Student: The target is the CdiI immunity protein domain-containing protein from Nocardioides.

Target sequence: MPHSDSRNGATQNLKHLIVAYFYEAWDEYEYSSWEEAVDDFVRRSPDMAPLVPSEIDTVLAEDQSDSELDDHLVSFGFSYSPPEGDRAWLLAVRDRIVEQRADA

Starting nanobody: QVQLVESGGGLVQAGGSLRLSCAASRSIFRRSVMGWYRQAPGKQRELVADITPGGITNYADSVKGRFTIARDNAKNTAYLQMNSLKPEDTAVYYCNAKRLFGPGGDLWGQGTQVTVSS

Predicted complex (target, then binder):
């Protein structure tokens, strides 16, 4: 996976969302739901958030098995375990970001 | 039903070492910040160390340089290596698995007693 031009941009904005908003600090977490965290990401990161929906599509297309997807998200430090499963959750995140941009 | 299984506590003389282990199911372990807390009689439970799924560690000041937390993702087990133990380290040590979003989102072990004699 490592490469001399290692800034492949294929999932960097999704990775940022997960690293910054879904990595739990035991004493400072400020959101009560994943929706709240995603909404705050959209508000605070107008340059990154519009790129996340296509990155989610890329990840879901590349990680065809649930095990592959699980390993991929864990490699970002993902600390949330969605009750609906990772795939459904990522689709919900994608849809939420798209809907907020449309409503803006 | 117990979801986190601690082991490795016991009685040790000051200056000695112990290694605590905390085993969990894959589904709990892989998405959790794993941690150790301790509670001495009459005191509040305090964080000792934790480690993120990606391997970032944090330590209480009182244990830095003496304790090391690690995770083995293949075995779904977290370890706390406790070196240079002092009588002040005497406490019940609790394994913790912290996941985001949910009522009482933390999972806790039963606790294991660590007693450091002088």
């Amino acid at each position: 996976m490592p490469h001399s031009d290692s800034r492949n941009g294929a999932t960097q904005n999704l990775k940022h969302l997960i690293v910054a908003y879904f990595y739990e600090a035991w004493d400072e977490y400020e959101y009560s739901s994943w929706e709240e965290a995603v909404d705050d990401f959209v508000r605070r990161s107008p340059d990154m958030a519009p790129l996340v929906p296509s990155e989610i599509d890329t990840v879901l297309a590349e990680d065809q098995s649930d095990s592959e997807l699980d390993d991929h998200l864990v490699s970002f430090g993902f600390s949330y375990s969605p009750p609906e499963g990772d795939r459904a959750w990522l689709l919900a995140v994608r849809d939420r970001i798209v809907e907020q941009r449309a409503d803006a | 039903q117990v979801q986190l299984v601690e082991s490795g506590g016991g009685l040790v003389q000051a200056g000695g070492s112990l290694r605590l282990s905390c085993a969990a199911s894959r589904s709990i372990f892989r998405r959790s910040v794993m941690g150790w807390y301790r509670q001495a009689p009459g005191k509040q439970r305090e964080l000792v160390a934790d480690i993120t799924p990606g391997g970032i560690t944090n330590y209480a000041d009182s244990v830095k340089g003496r304790f090391t937390i690690a995770r083995d993702n293949a075995k779904n087990t977290a370890y706390l290596q406790m070196n240079s133990l002092k009588p002040e380290d005497t406490a019940v040590y609790y394994c913790n698995a912290k996941r985001l979003f949910g009522p009482g989102g933390d999972l806790w072990g039963q606790g294991t007693q660590v007693t450091v004699s002088s």

Tutor: All the structures and binding effects we discuss are computed, not measured.

Student: Numbering sequentially along the nanobody, round 1 pairs R31K in CDR1 with T52S in CDR2. What happens?

Tutor: The pair is predicted to weaken binding, so the starting sequence remains the baseline. Both edits are conservative, but neither design has a reliable placement on the target, so contacts cannot explain the loss.

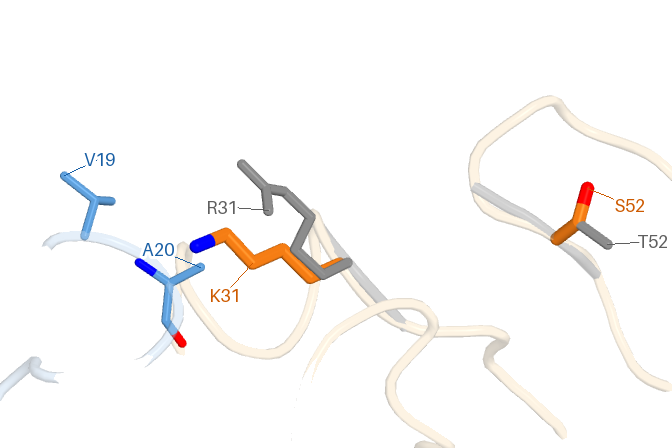
R31K and T52S, with target residues Val19 and Ala20; old side chains are gray, new ones orange and target residues blue. Each close-up shows one of several predicted models, with close polar atoms joined by dashes; only those that persist from model to model count as bonds in the text.

Student: What about R31K alone in round 2?

Tutor: It also scores below the baseline. Lysine keeps the positive charge, so arginine's reach or its broad hydrogen-bonding tip may matter, though the pose is too uncertain to tell.

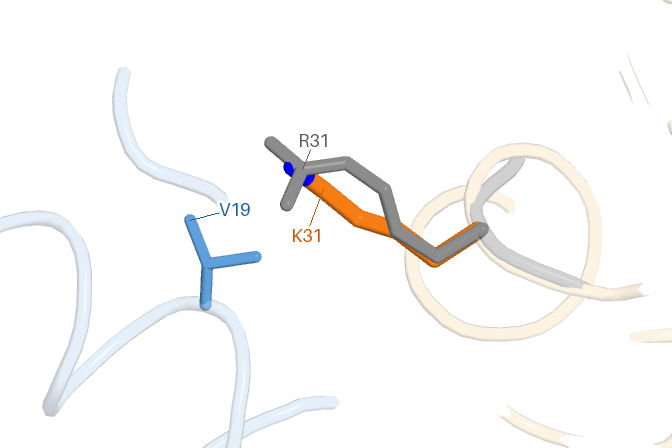
R31K, with target residue Val19.

Student: Round 3 makes G54D in CDR2. How does it fare?

Tutor: Predicted binding is weaker. Aspartate adds negative charge and restricts a flexible backbone position, but there is no dependable pose to implicate either.

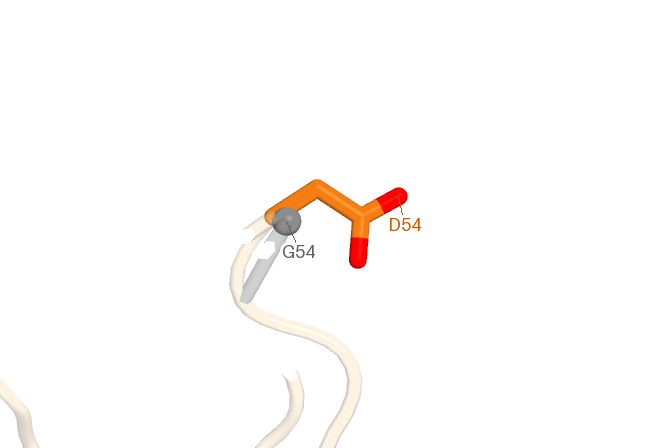
G54D, with no target residue near enough to draw.

Student: And L100M, in CDR3, for round 4?

Tutor: It is predicted to be roughly neutral and is not kept. One hydrophobic side chain replaces another of similar size, and the binding mode stays unresolved.

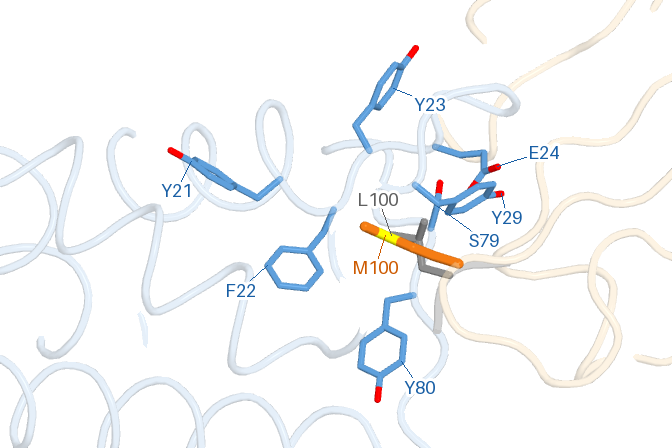
L100M, with target residues including Phe22, Tyr29, Ser79 and Tyr80.

Student: What does R31G do in round 5?

Tutor: It gives a poorer predicted binder. Glycine removes the whole side chain and loosens CDR1, though no trustworthy contacts show which matters.

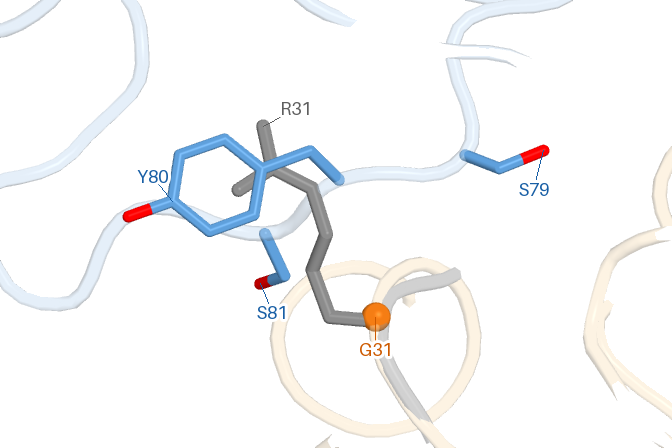
R31G, with target residues Ser79, Tyr80 and Ser81.

Student: Round 6 is R31N. What is the result?

Tutor: It is predicted to be deleterious. Asparagine can form hydrogen bonds, but it is short and uncharged. The placement remains uncertain.

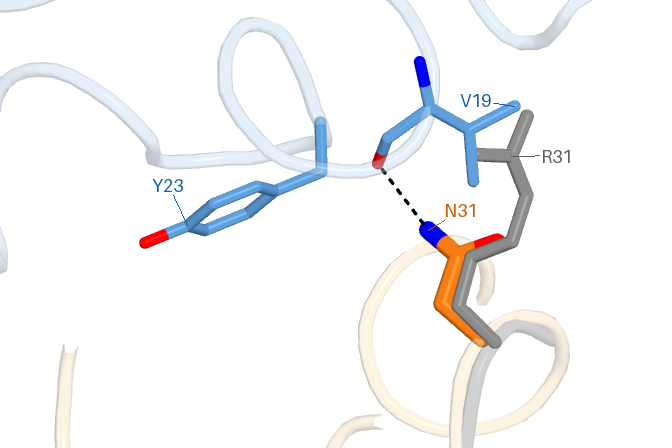
R31N, with target residues Val19 and Tyr23.

Student: How about R31S in round 7?

Tutor: Predicted binding is weaker with this small polar residue too, still without a settled pose. The baseline keeps Arg31.

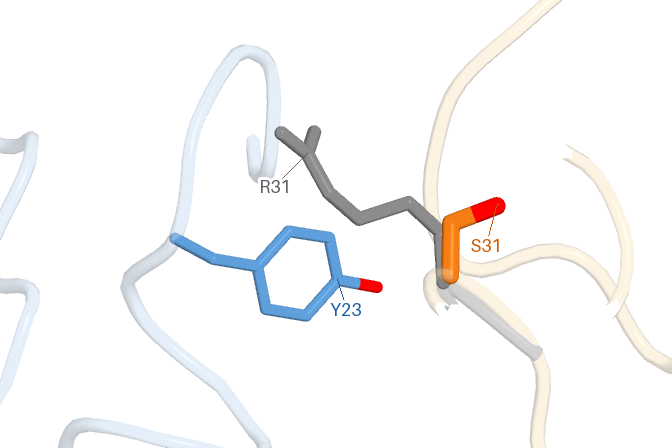
R31S, with target residue Tyr23.

Student: Round 8 combines R31S with N58V in CDR2. How do they compare?

Tutor: They score below the baseline, with no credible pose. Since R31S is unfavorable alone, this says little about the hydrophobic valine.

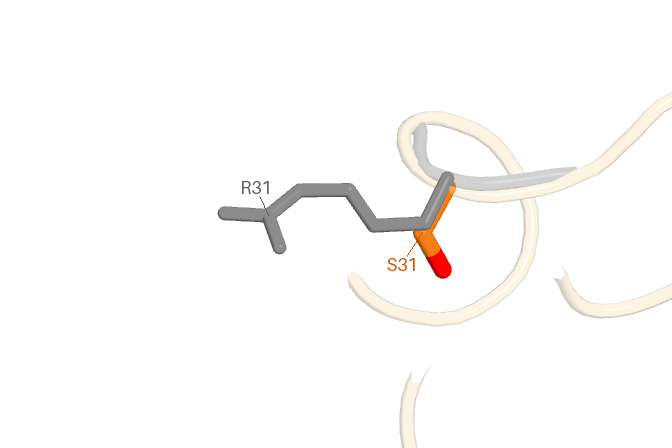
R31S, with no target residue near enough to draw.

Student: What comes of G54L in round 9?

Tutor: Predicted binding is about unchanged, and Gly54 stays. A bulky side chain seems tolerable here, hinting that aspartate's problem is charge or polarity, but the pose is again unreliable.

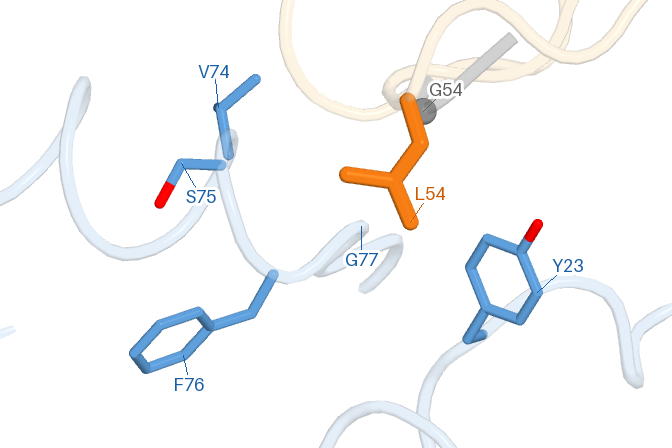
G54L, with target residues including Tyr23, Val74 and Phe76.

Student: Round 10 brings R30L in CDR1 and T52F. What is the effect?

Tutor: The result is a poorer predicted binder. A positive charge goes and hydrophobic bulk arrives, but without single edits or a clear pose we cannot assign the cost.

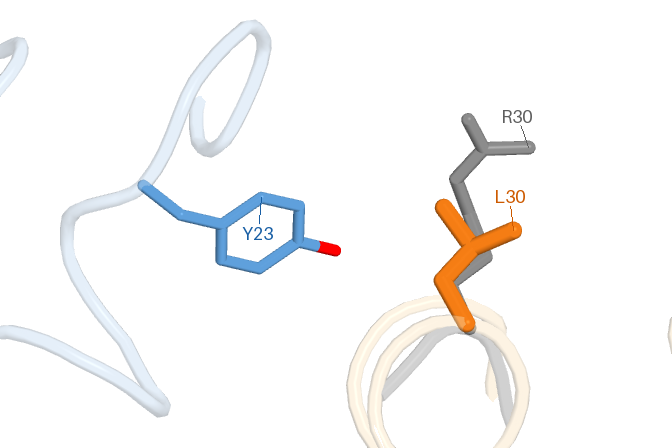
R30L, with target residue Tyr23.

Student: And N58Q with L100T in round 11?

Tutor: They are predicted to weaken binding. One lengthens an amide, while the other makes a hydrophobic position smaller and more polar. The models are too uncertain to explain the loss.

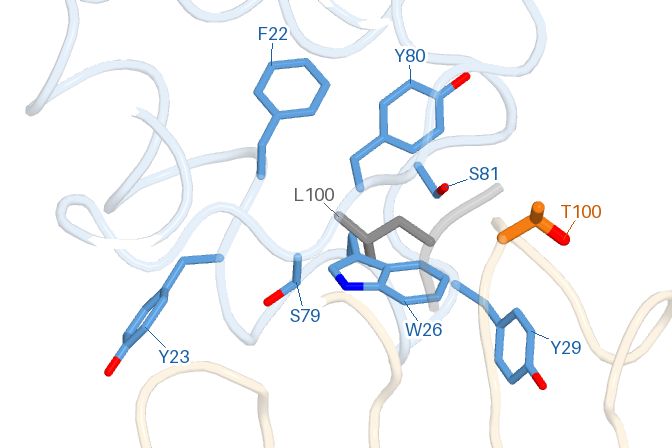
L100T, with target residues including Phe22, Trp26, Tyr29 and Ser79.

Student: Round 12 makes P53K in CDR2. How does that turn out?

Tutor: It is predicted to strengthen binding and becomes the baseline. The nanobody now has a well-defined pose. Its Lys53 lies against the target's Glu24 and hydrogen-bonds to it through the backbone. It also donates hydrogen bonds to the target backbone at Gly77 and Phe78, and bonds with Ser79.

Proline has neither a backbone NH nor a side-chain donor. Lysine supplies both, with an amine on a long tether that suits exposed carbonyl oxygens. This plausibly anchors CDR2.

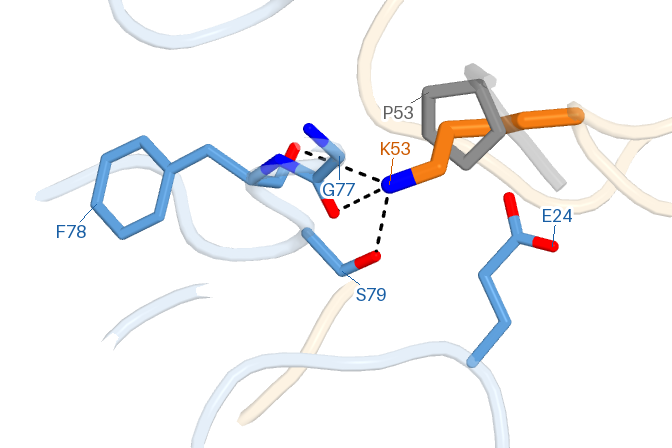
P53K, with target residues Glu24, Gly77, Phe78 and Ser79.

Student: Round 13 pairs T52S with R99Q in CDR3. What follows?

Tutor: This is a better predicted binder, and both edits carry forward. The binder's Thr52 only grazes the target's Glu24, whereas Ser52 rests against the target's Trp26. Losing a methyl group may let the loop settle beside that ring.

The binder's Arg99 lies against the target's Ser81, which Gln99 merely brushes, and the binder's Leu100 loses its backbone hydrogen bond with the target's Ser79. The contacts therefore don't readily explain the gain, and neither edit can take the credit alone.

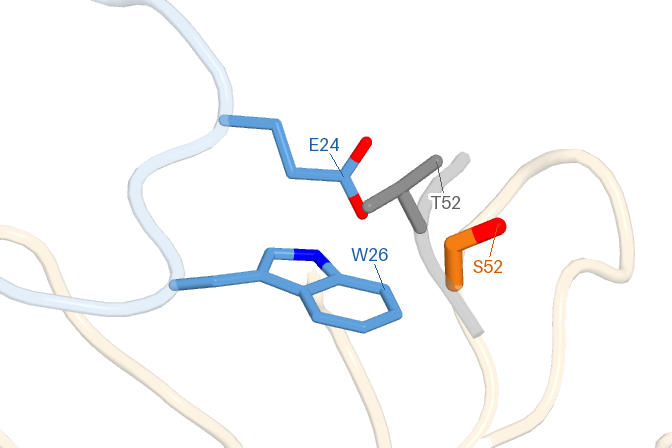
T52S, with target residues Glu24 and Trp26.

Student: How do V33L in CDR1 and L100R fare in round 14?

Tutor: They score below the baseline and are dropped. The binder's Val33 contacts the target's Glu24 and Trp26, while Leu33 keeps only Trp26. The binder's Leu100 nestles against the target's Phe22, Tyr29, Ser79 and Tyr80. Arg100 keeps Phe22, adds Ala25 and hydrogen-bonds to the backbone at Tyr21 and Ser79, but gives up both tyrosine contacts.

Elsewhere, the binder's Lys98 and Gln99 gain contacts, while its Asn58 leaves the target's Trp26 and its Phe101 leaves the target's Tyr29 and Ser32. The new hydrogen bonds may not repay the lost aromatic packing, though either edit could be responsible.

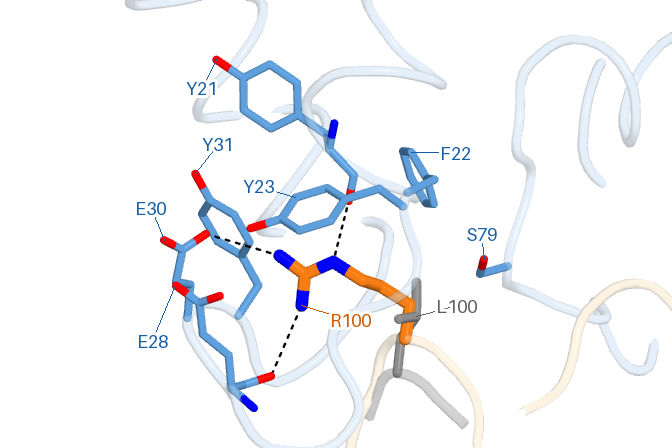
L100R, with target residues including Tyr21, Phe22 and Ser79.

Student: Round 15 is G104F in CDR3. What does it do?

Tutor: It is predicted to be beneficial and joins the baseline. The binder's Gly104 has no consistent contact, while Phe104 lies against the target's Ser81 and Pro83. Aromatic rings pack well on proline, so this probably extends the interface.

The binder's Gln99 also gains contact with the target's Ser79 and Tyr80, and its Lys53 gains a hydrogen bond to the target's Phe78 backbone, although its Asn58 loses contact with the target's Trp26.

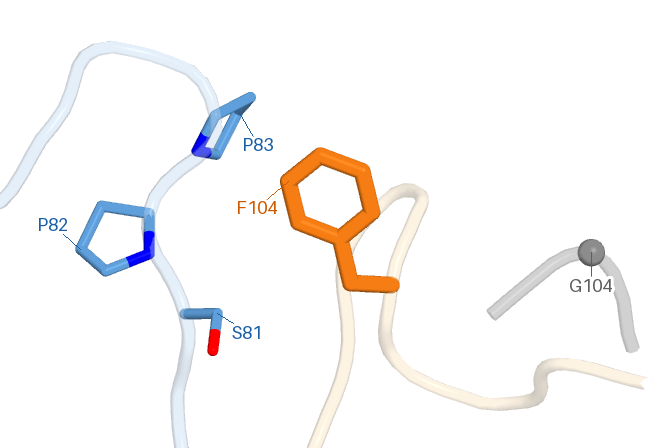
G104F, with target residues Ser81, Pro82 and Pro83.

Student: Round 16 combines R31Y with F101R in CDR3. What is the outcome?

Tutor: Predicted binding is far weaker, so both are discarded. In the baseline, the binder's Arg31 forms salt bridges with the target's Asp70 and Asp86, lies along Phe78 and Ser79, and hydrogen-bonds to the Tyr80 backbone. The binder's Phe101 sits among the target's Phe22, Tyr29, Ser32, Ser33, Trp34 and Tyr80.

With the edits, the pose becomes unreliable. Tyrosine cannot replace the salt bridges, and arginine puts a charge in an aromatic-rich site, so either could do the damage. Arg31's contacts may also explain why the earlier replacements fare poorly, although those designs have no clear pose.

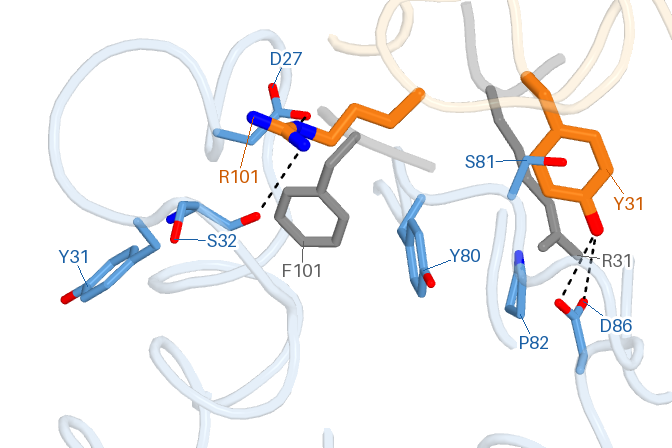
R31Y and F101R, with target residues including Ser32, Tyr80 and Asp86.

Student: What about F101E in round 17?

Tutor: It is a much poorer predicted binder, and Phe101 stays. Glutamate makes no steady contact in place of the ring's extensive packing. The binder's Ser52, Lys53 and Leu100 also lose their respective contacts with the target's Trp26, Phe78 backbone and Tyr29.

This single edit suggests that the phenylalanine supports the wider interface. A carboxylate is costly to bury among aromatic rings, particularly on an acidic target.

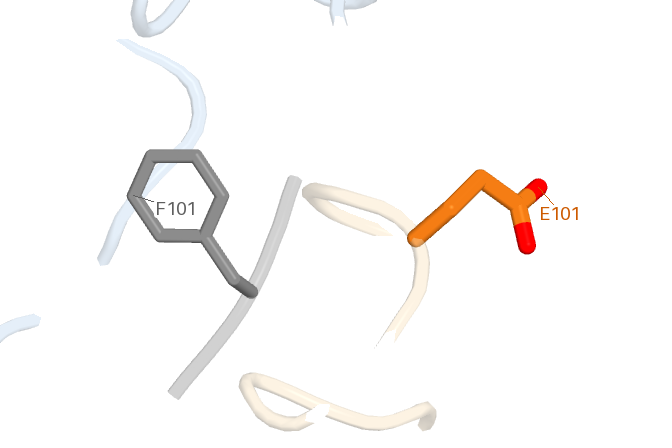
F101E, with no target residue near enough to draw.

Student: Round 18 makes K53P. How does it compare?

Tutor: It scores far below the baseline, so Lys53 is retained. Proline only rests against the target's Ser79, and lysine's hydrogen bonds to Glu24, Gly77, Phe78 and Ser79 are gone. The binder's Gln99 loses the target's Ser79 and Tyr80, while its Arg31 shifts its packing from Ser79 to Tyr80. Even with the other retained edits present, the model depends heavily on this lysine, probably for its hydrogen-bond donors.

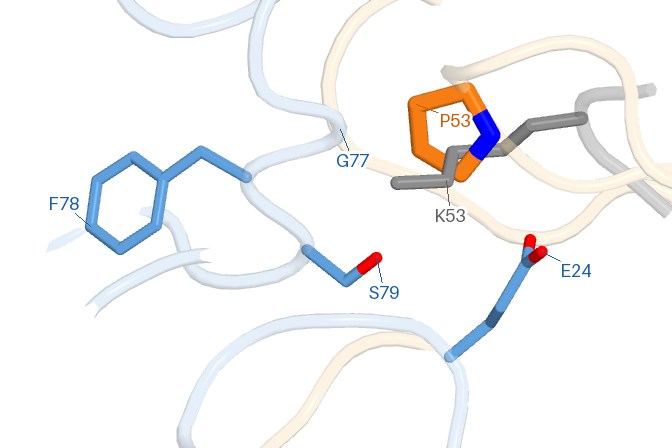
K53P, with target residues Glu24, Gly77, Phe78 and Ser79.

Student: Which design is best overall?

Tutor: The round 15 design, carrying T52S, P53K, R99Q and G104F. It is a far better predicted binder than the start, with a confidently modelled interface.

Final sequence: QVQLVESGGGLVQAGGSLRLSCAASRSIFRRSVMGWYRQAPGKQRELVADISKGGITNYADSVKGRFTIARDNAKNTAYLQMNSLKPEDTAVYYCNAKQLFGPFGDLWGQGTQVTVSS

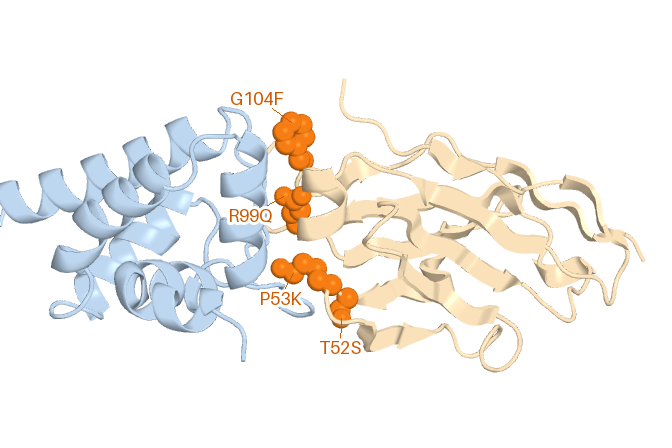
The final complex, with the target pale blue, the binder pale orange and the side chains that differ from the start as orange spheres.

Student: So what does this target want from a binder?

Tutor: The predictions favor positive charge in CDR1. The binder's Arg31 pairs with the target's Asp70 and Asp86, and no replacement tried matches it, even lysine. The binder's Arg26 and Arg30 pair with the target's Asp70 and Asp71, though neither is tested alone.

In CDR2, they favor a long hydrogen-bond donor, Lys53, reaching the target's Gly77 to Ser79. The binder's compact Ser52, together with its Val33 and Asp50, lies against the target's Trp26.

In CDR3, they favor hydrophobic side chains: Leu100 and especially Phe101 against the target's aromatic patch around Phe22 and Tyr29, and Phe104 beside Pro103 on the target's Pro83. In the final model, the binder's Gln99 hydrogen-bonds to the target's Ser81, and its Leu100 pairs backbones with the target's Ser79.

They argue against replacing Arg31, or placing proline at binder position 53 or glutamate at 101. With less certainty, they also disfavor aspartate at 54 and arginine at 100 or 101.